# Side-chain replacements in a nanobody against a Wzt C-terminal domain

The target, a Wzt C-terminal domain-containing protein from Nitrospirales: MSLRPSLQAIVVCDTIIEDRNTGKKSLVGIFTHLASKAFPCNYPSMSIYFCVTDAEGDYTFSLTLVHLDQNKQIAENTLPTITIKNRLQIVDYGITILHVQFQSPGRYDFRLFANNEFIGNKDFVVIQAKQPAQHSPNL

The starting nanobody (VHH), numbered sequentially along its chain: DVQLQESGGGLVQAGGSLRLSCAASGSISSLNIVGWWRQAPGKEREFVARIFKSGRIDLADSVKGRFTISIDSAENTLALQMNRLKPEDTAVYYCFAFKNTDYWGQGTQVTVSS

The two are predicted to dock like this:
Amino acid sequence: MSLRPSLQAIVVCDTIIEDRNTGKKSLVGIFTHLASKAFPCNYPSMSIYFCVTDAEGDYTFSLTLVHLDQNKQIAENTLPTITIKNRLQIVDYGITILHVQFQSPGRYDFRLFANNEFIGNKDFVVIQAKQPAQHSPNL
Amino acid sequence: DVQLQESGGGLVQAGGSLRLSCAASGSISSLNIVGWWRQAPGKEREFVARIFKSGRIDLADSVKGRFTISIDSAENTLALQMNRLKPEDTAVYYCFAFKNTDYWGQGTQVTVSS
């Protein structure tokens, strides 16, 4: 019997970099929105970082991407089953989702499940740009 | 398993107001998303308003400034206050909840006459 994991963090970003020497992860290009001048639009990749605790047993984590304004699932990925041996352990994972196509602007939601039980989500917005999107400097 | 029951629909003149209510079988504040959708004849069901578990509220652009969504924790109900109604708002309105999966109410008819 596997405990329901406690989600400590979930972050959507462009890229996850893992330091081979330390095992530490860096989240690059955290975003709250994406912009496109035309739809459908294709994003070649995006990454999800998540961190759980209070988990012991075998877990199959799955992610769905849902267009909340249309209530339509547009993408899905399921990780291989993993074993977490100690409920006091804090474990984290990075997942890259490839070839995501957005048919329309709106609010989108990544939903994380452990053994088919919802444990948390992270939403972001895809907006229609009038002009080509430009990279803006951040502070 | 979540059961949802709408009430408050009816016929109203353009410019008028209606308040929809949705009763839930479990604690409504424990649900991950609660909201309202609507479906006009011959059209796809469309999003109207939602509340996330965090308390954050989203409204469809077509109803911003006219509709208000709220939870009454004491009565365990979700409400949709609809003001300045237009004939385009005519639809069956559905209460919606997400927990592990989607749950839908049976719907209540709202008809706005010109």

The target site comprised loop residues L68, D69 and Q70 and strand residues including N71, R107, R111, F118, N121 and D123. The binder's framework and CDR2 met the loop, CDR2 also faced R107 and D123, and CDR1 and CDR3 converged on F118.

All structures and binding outcomes here are predictions, with no experimental measurements behind them. Each variant was built from and compared with the baseline, the best design up to that point.

## D58M/F98Y/N100T

D58M/F98Y/N100T was evaluated for target binding, and the prediction was strongly unfavorable. In the binder, D58 had formed a salt bridge with target R107, F98 had packed against R111 and F118, and N100 had hydrogen-bonded to the F118 backbone. Methionine cannot supply that charge pair, but the variant had no reliable pose from which to apportion blame.

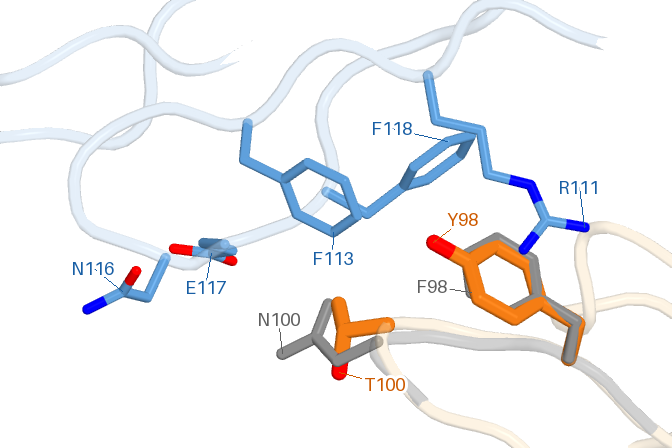
F98Y/N100T overlaid on the baseline pose near R111 and F118, with old side chains gray, new ones orange and target residues blue. The close-ups each come from a single predicted structure, whose polar contacts are dashed; the text counts only contacts that most of the models share.

## F96L/F98W/N100T

Following F96L/F98W/N100T, the modelled complex showed greatly impaired binding. The larger W98 kept target R111 and F118 and reached F113, but T100 only grazed N116 and F118. L96 lost a marginal contact with N71, and binder F52 left R107. Extra aromatic surface apparently did not offset these losses.

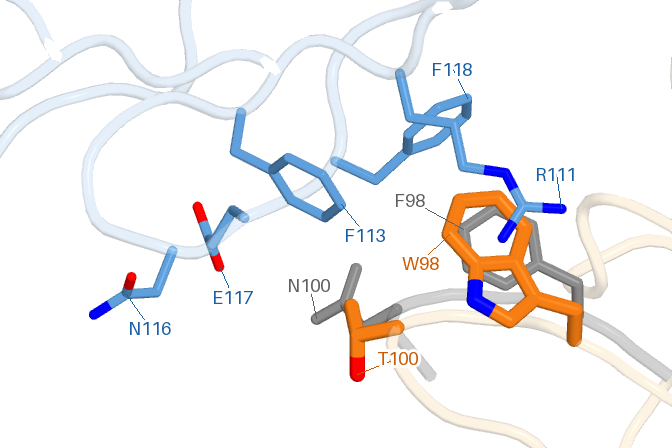
F98W/N100T beside target R111, F113 and F118.

## F52L/R56Y/N100L

With F52L/R56Y/N100L, predicted binding fell sharply. In CDR2, F52 had rested on target L68 and R107, while R56 had paired with D123. The replacements removed an aromatic ring, a charge and the hydrogen-bonding amide at 100, leaving no dependable pose.

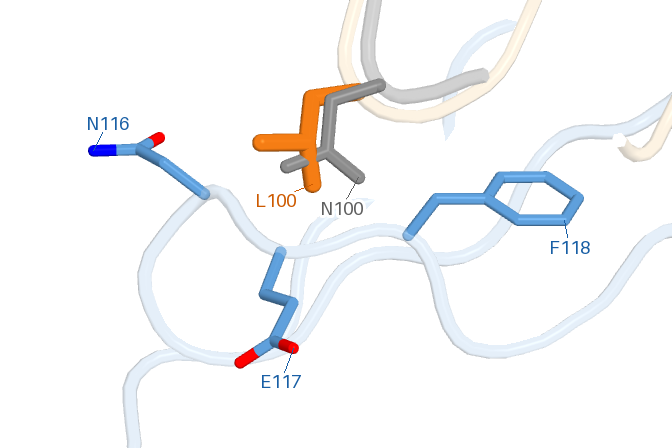
N100L near target N116, E117 and F118.

## R56A/F96V

For R56A/F96V, computed affinity worsened greatly. Neither shortened side chain held a steady target contact, so the D123 salt bridge disappeared, and binder N100 also lost its bond to F118. Trimming F96, which had scarcely met the target, may have disturbed the nanobody's own packing.

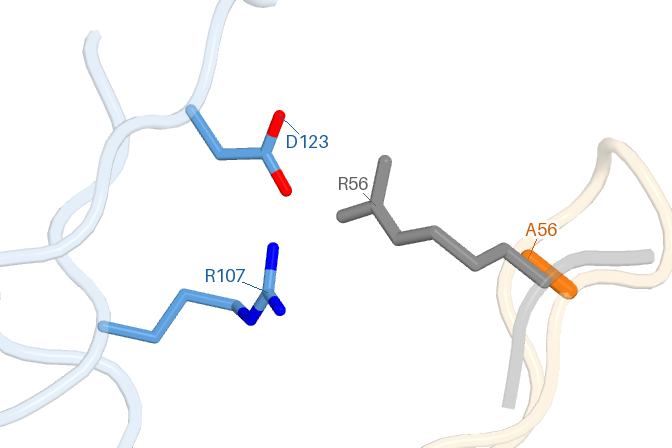
R56A near target R107 and D123.

## R56Y/F98E

The predicted effect of R56Y/F98E was highly unfavorable, and the pose was uncertain. Y56 gave up the charge that had paired with target D123. Glutamate at 98 might in principle attract R111, but it sacrificed the ring that had packed against both R111 and F118.

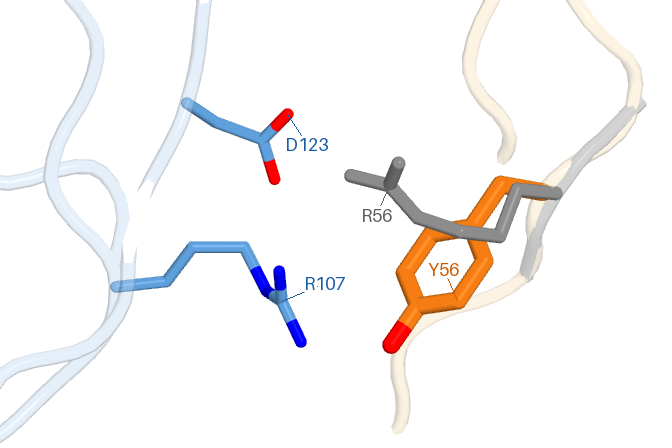
R56Y overlaid on the baseline pose near target R107 and D123.

## F52R/R56G/F98R

After F52R/R56G/F98R, expected binding was severely impaired, with no trustworthy placement of the binder. The phenylalanines had lain against target R107 and R111, respectively, so arginines in their places plausibly brought like charges together. Glycine removed the side chain facing D123.

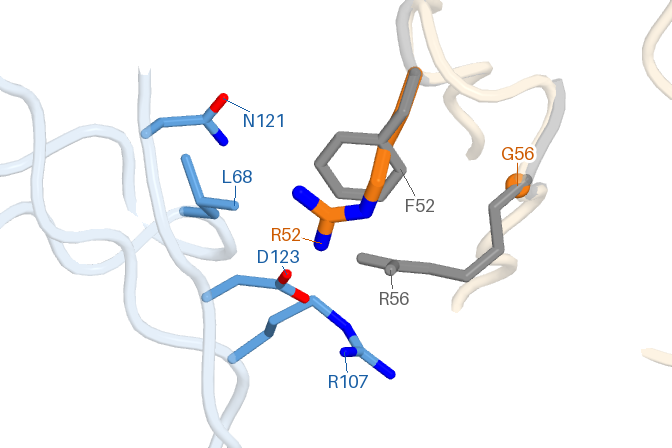
F52R/R56G overlaid on the baseline pose near target L68, R107 and D123.

## R56Y/D102N

Predicted binding dropped steeply with R56Y/D102N, and no convincing pose emerged. In CDR3, D102 had hydrogen-bonded to target N71. Asparagine can still form such bonds but lacks the negative charge, which may matter near R111. Its effect could not be separated from that of R56Y.

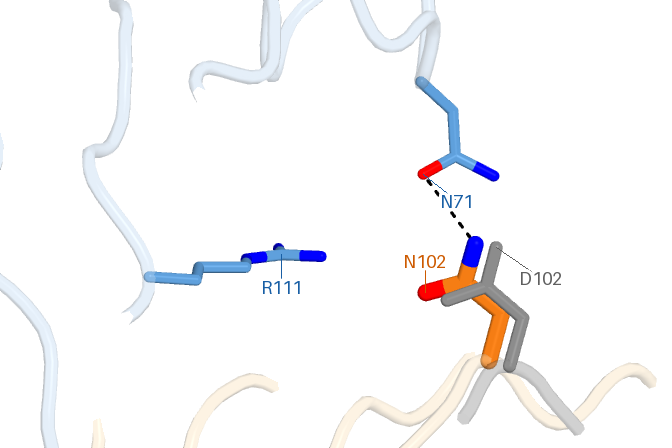
D102N near target N71 and R111.

## I33T/N100L

I33T/N100L left the computed affinity much worse and the pose unresolved. I33 in CDR1 had packed on target L68, a nonpolar contact that the smaller, polar threonine would serve less well. Leucine at 100 again removed the amide facing the F118 backbone.

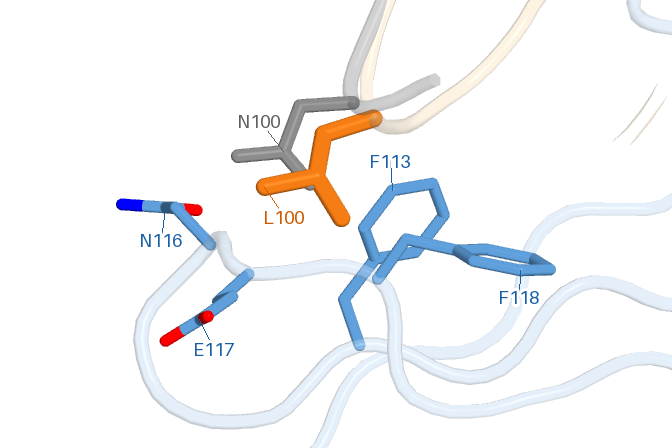
N100L overlaid on the baseline pose near target N116, E117 and F118.

## R56T

Evaluated alone, R56T was predicted to be about neutral. T56 made no steady target contact, and the N100 bond to F118 also lapsed, so neither that bond nor the D123 salt bridge appeared essential. Arginine had sat close to the like-charged target R107, and relief of that repulsion may have balanced the loss. The baseline was retained.

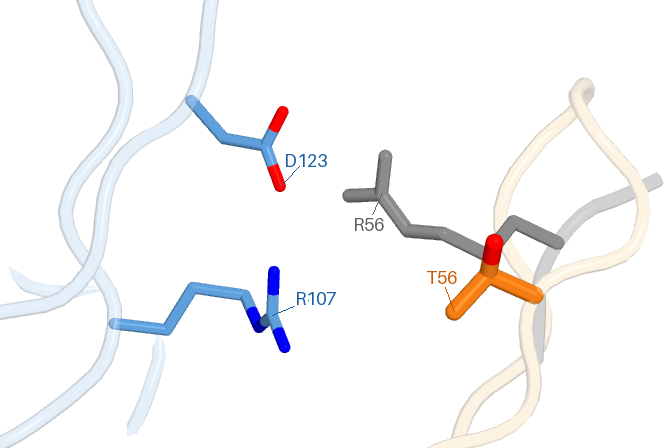
R56T near target R107 and D123.

## D58S/F98I

Following D58S/F98I, modelled binding was badly impaired, and the binder could not be placed reliably. Serine removed the charge paired with target R107. Isoleucine remained hydrophobic but lacked the flat aromatic face that had met R111 and F118. Either change could have been responsible.

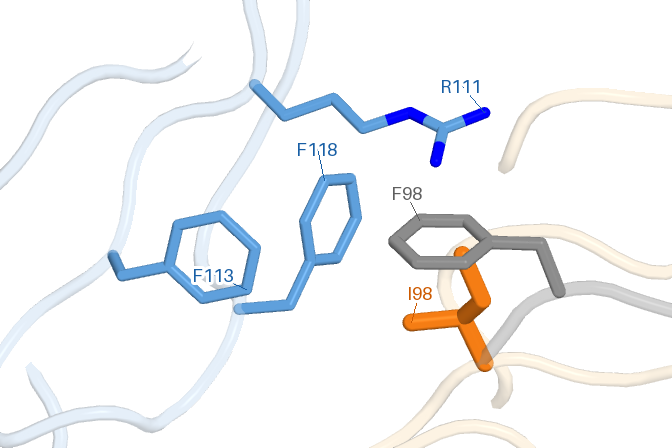
F98I near target R111, F113 and F118.

## N32D/R56F/N100S

With N32D/R56F/N100S, expected binding went far down, and the pose was in doubt. Binder N32 had packed on target F118, where a carboxylate would be a poor partner for the ring. F56 could not pair with D123, and S100 shortened the CDR3 side chain, but no individual effect was isolated.

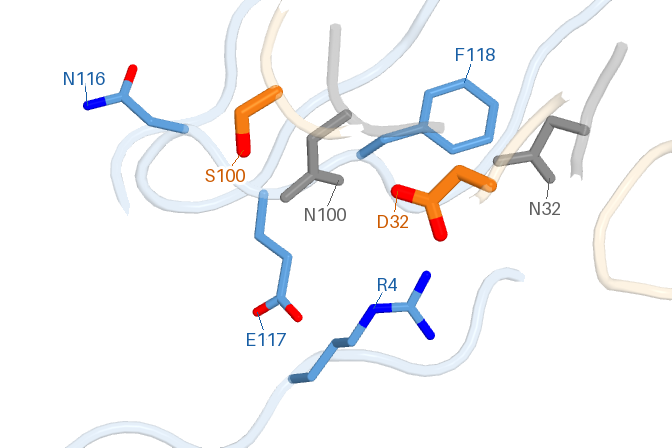
N32D/N100S with target R4, N116, E117 and F118.

## N100I

For N100I, predicted affinity worsened markedly, and no credible pose remained. This single replacement removed the amide that had packed on target E117 and bonded to the F118 backbone. Since R56T had lost that bond harmlessly, the likelier problem was a branched, nonpolar side chain against polar backbone atoms.

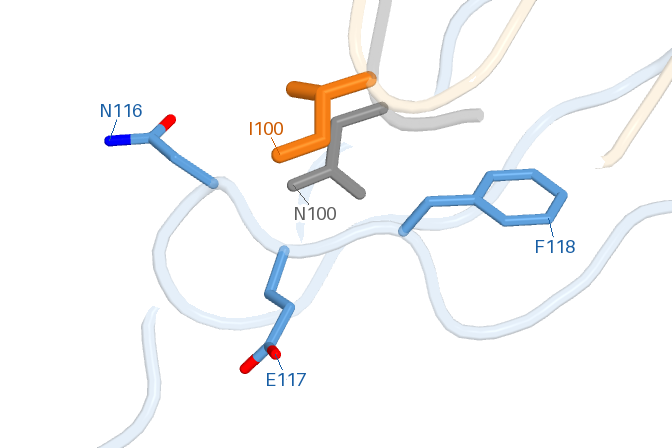
N100I beside target N116, E117 and F118.

## N32Y/R56K

N32Y/R56K was predicted to be favorable for binding and became the baseline. Y32 kept the packing on target F118 and extended to N121, where it made a hydrogen bond. K56 reproduced arginine's D123 salt bridge and its proximity to R107. The new contacts suggested that longer reach at 32 helped, although the replacements were not tested separately.

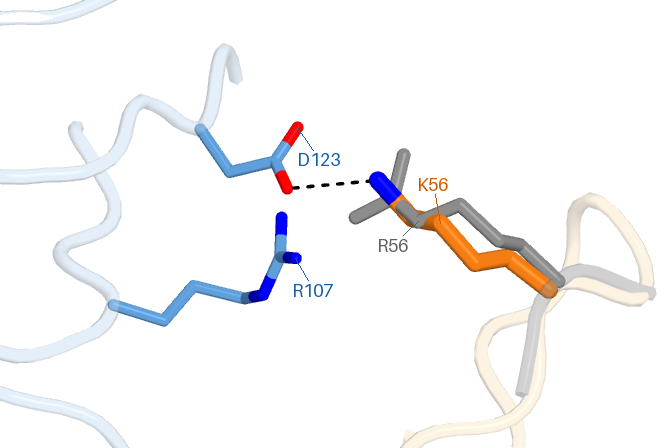
R56K near target R107 and D123.

## F52M

Following F52M, the complex showed improved predicted binding, and the replacement was carried forward. M52 retained target L68 and R107 and added D123. Binder D58 now packed against R107 and no longer lay close to the like-charged D69, while N100 lost contacts with N116 and E117. Flexible methionine probably fitted this mixed surface better than a rigid ring.

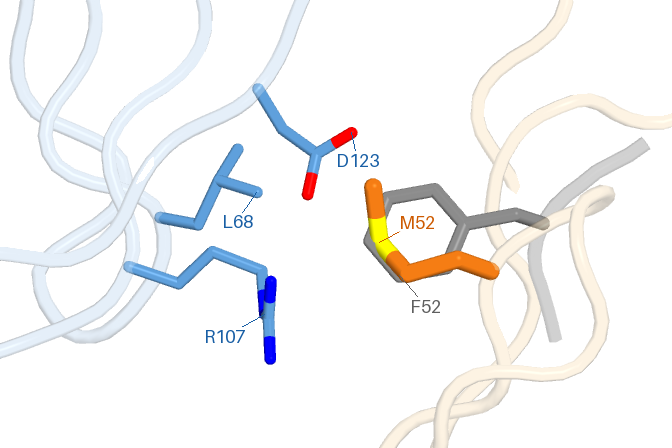
F52M among target L68, R107 and D123.

## D58A/D102P

With D58A/D102P, computed binding fell heavily, and the pose became unreliable. Alanine removed the carboxylate paired with target R107. Proline removed the one bonded to N71 and may also have constrained the CDR3 backbone. Together they stripped negative charge from a site rich in arginine.

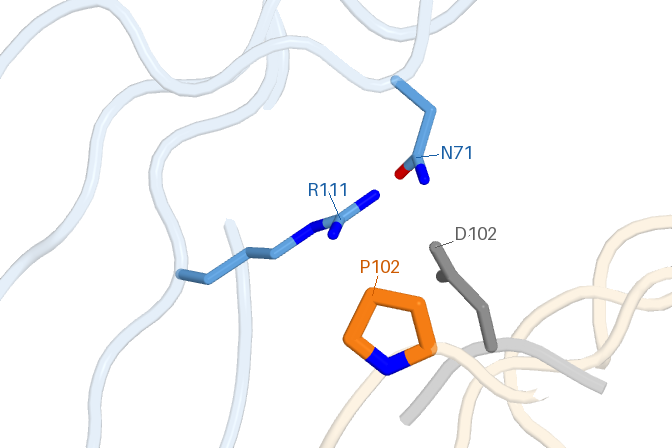
D102P near target N71 and R111.

## Y32R/K56T/N100S

For Y32R/K56T/N100S, predicted affinity improved, and the variant became the baseline. After F52M, Y32 had only brushed target N121, whereas R32 hydrogen-bonded to it and packed on F118. S100 also packed on F118, which N100 had by then only grazed. T56 gave up the D123 salt bridge but removed a positive charge beside R107. Any of these changes could have contributed.

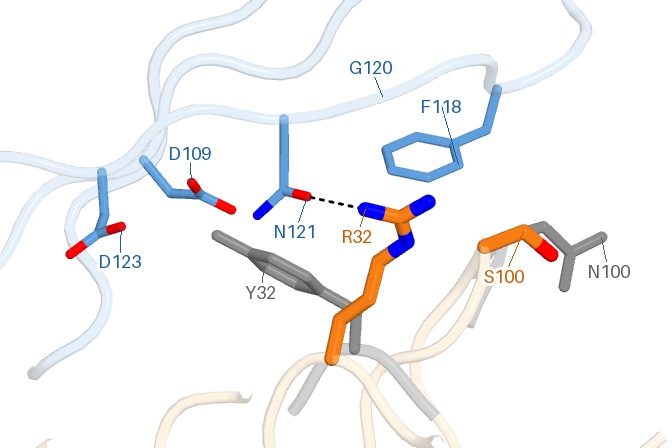
Y32R/N100S near target F118, N121 and D123.

## What the target wants from a binder

The best design carried N32R/F52M/R56T/N100S relative to the start and was predicted to bind far better, with a confidently modelled interface.

Its sequence: DVQLQESGGGLVQAGGSLRLSCAASGSISSLRIVGWWRQAPGKEREFVARIMKSGTIDLADSVKGRFTISIDSAENTLALQMNRLKPEDTAVYYCFAFKSTDYWGQGTQVTVSS

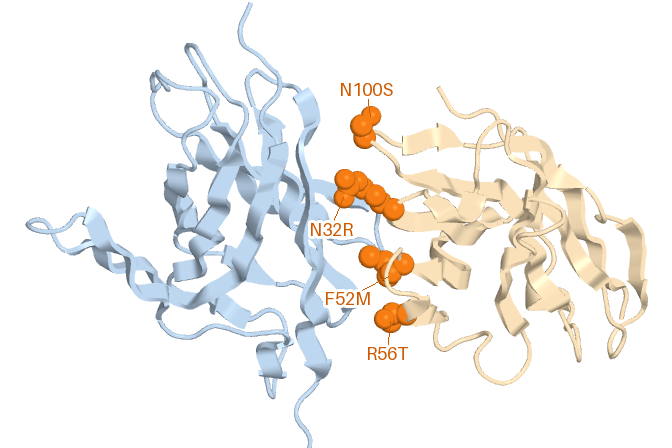
The whole final complex, with the target pale blue, the binder pale orange and side chains that differ from the start as orange spheres.

The predictions favored covering target F118 with an aromatic F98, a small polar residue such as serine at 100, and a long side chain at 32 that could also hydrogen-bond to N121. At 52, they favored flexible methionine spanning L68, R107 and D123.

Acidic residues suited the target's arginines: in the final model, D58 paired with R107, and D102 paired with R111 while bonding to N71. Binder I33, W37, F47 and R50 held the target's L68–N71 stretch, with R50 supplying a salt bridge to D69. Position 56 needed no charge, since threonine was tolerated.

The clearest thing to avoid was a branched hydrophobic residue at 100, shown by isoleucine alone. Replacing I33, D58, F96, F98 or D102, or putting an aromatic residue at 56, also accompanied large predicted losses, but always alongside other replacements, so those cautions are less certain.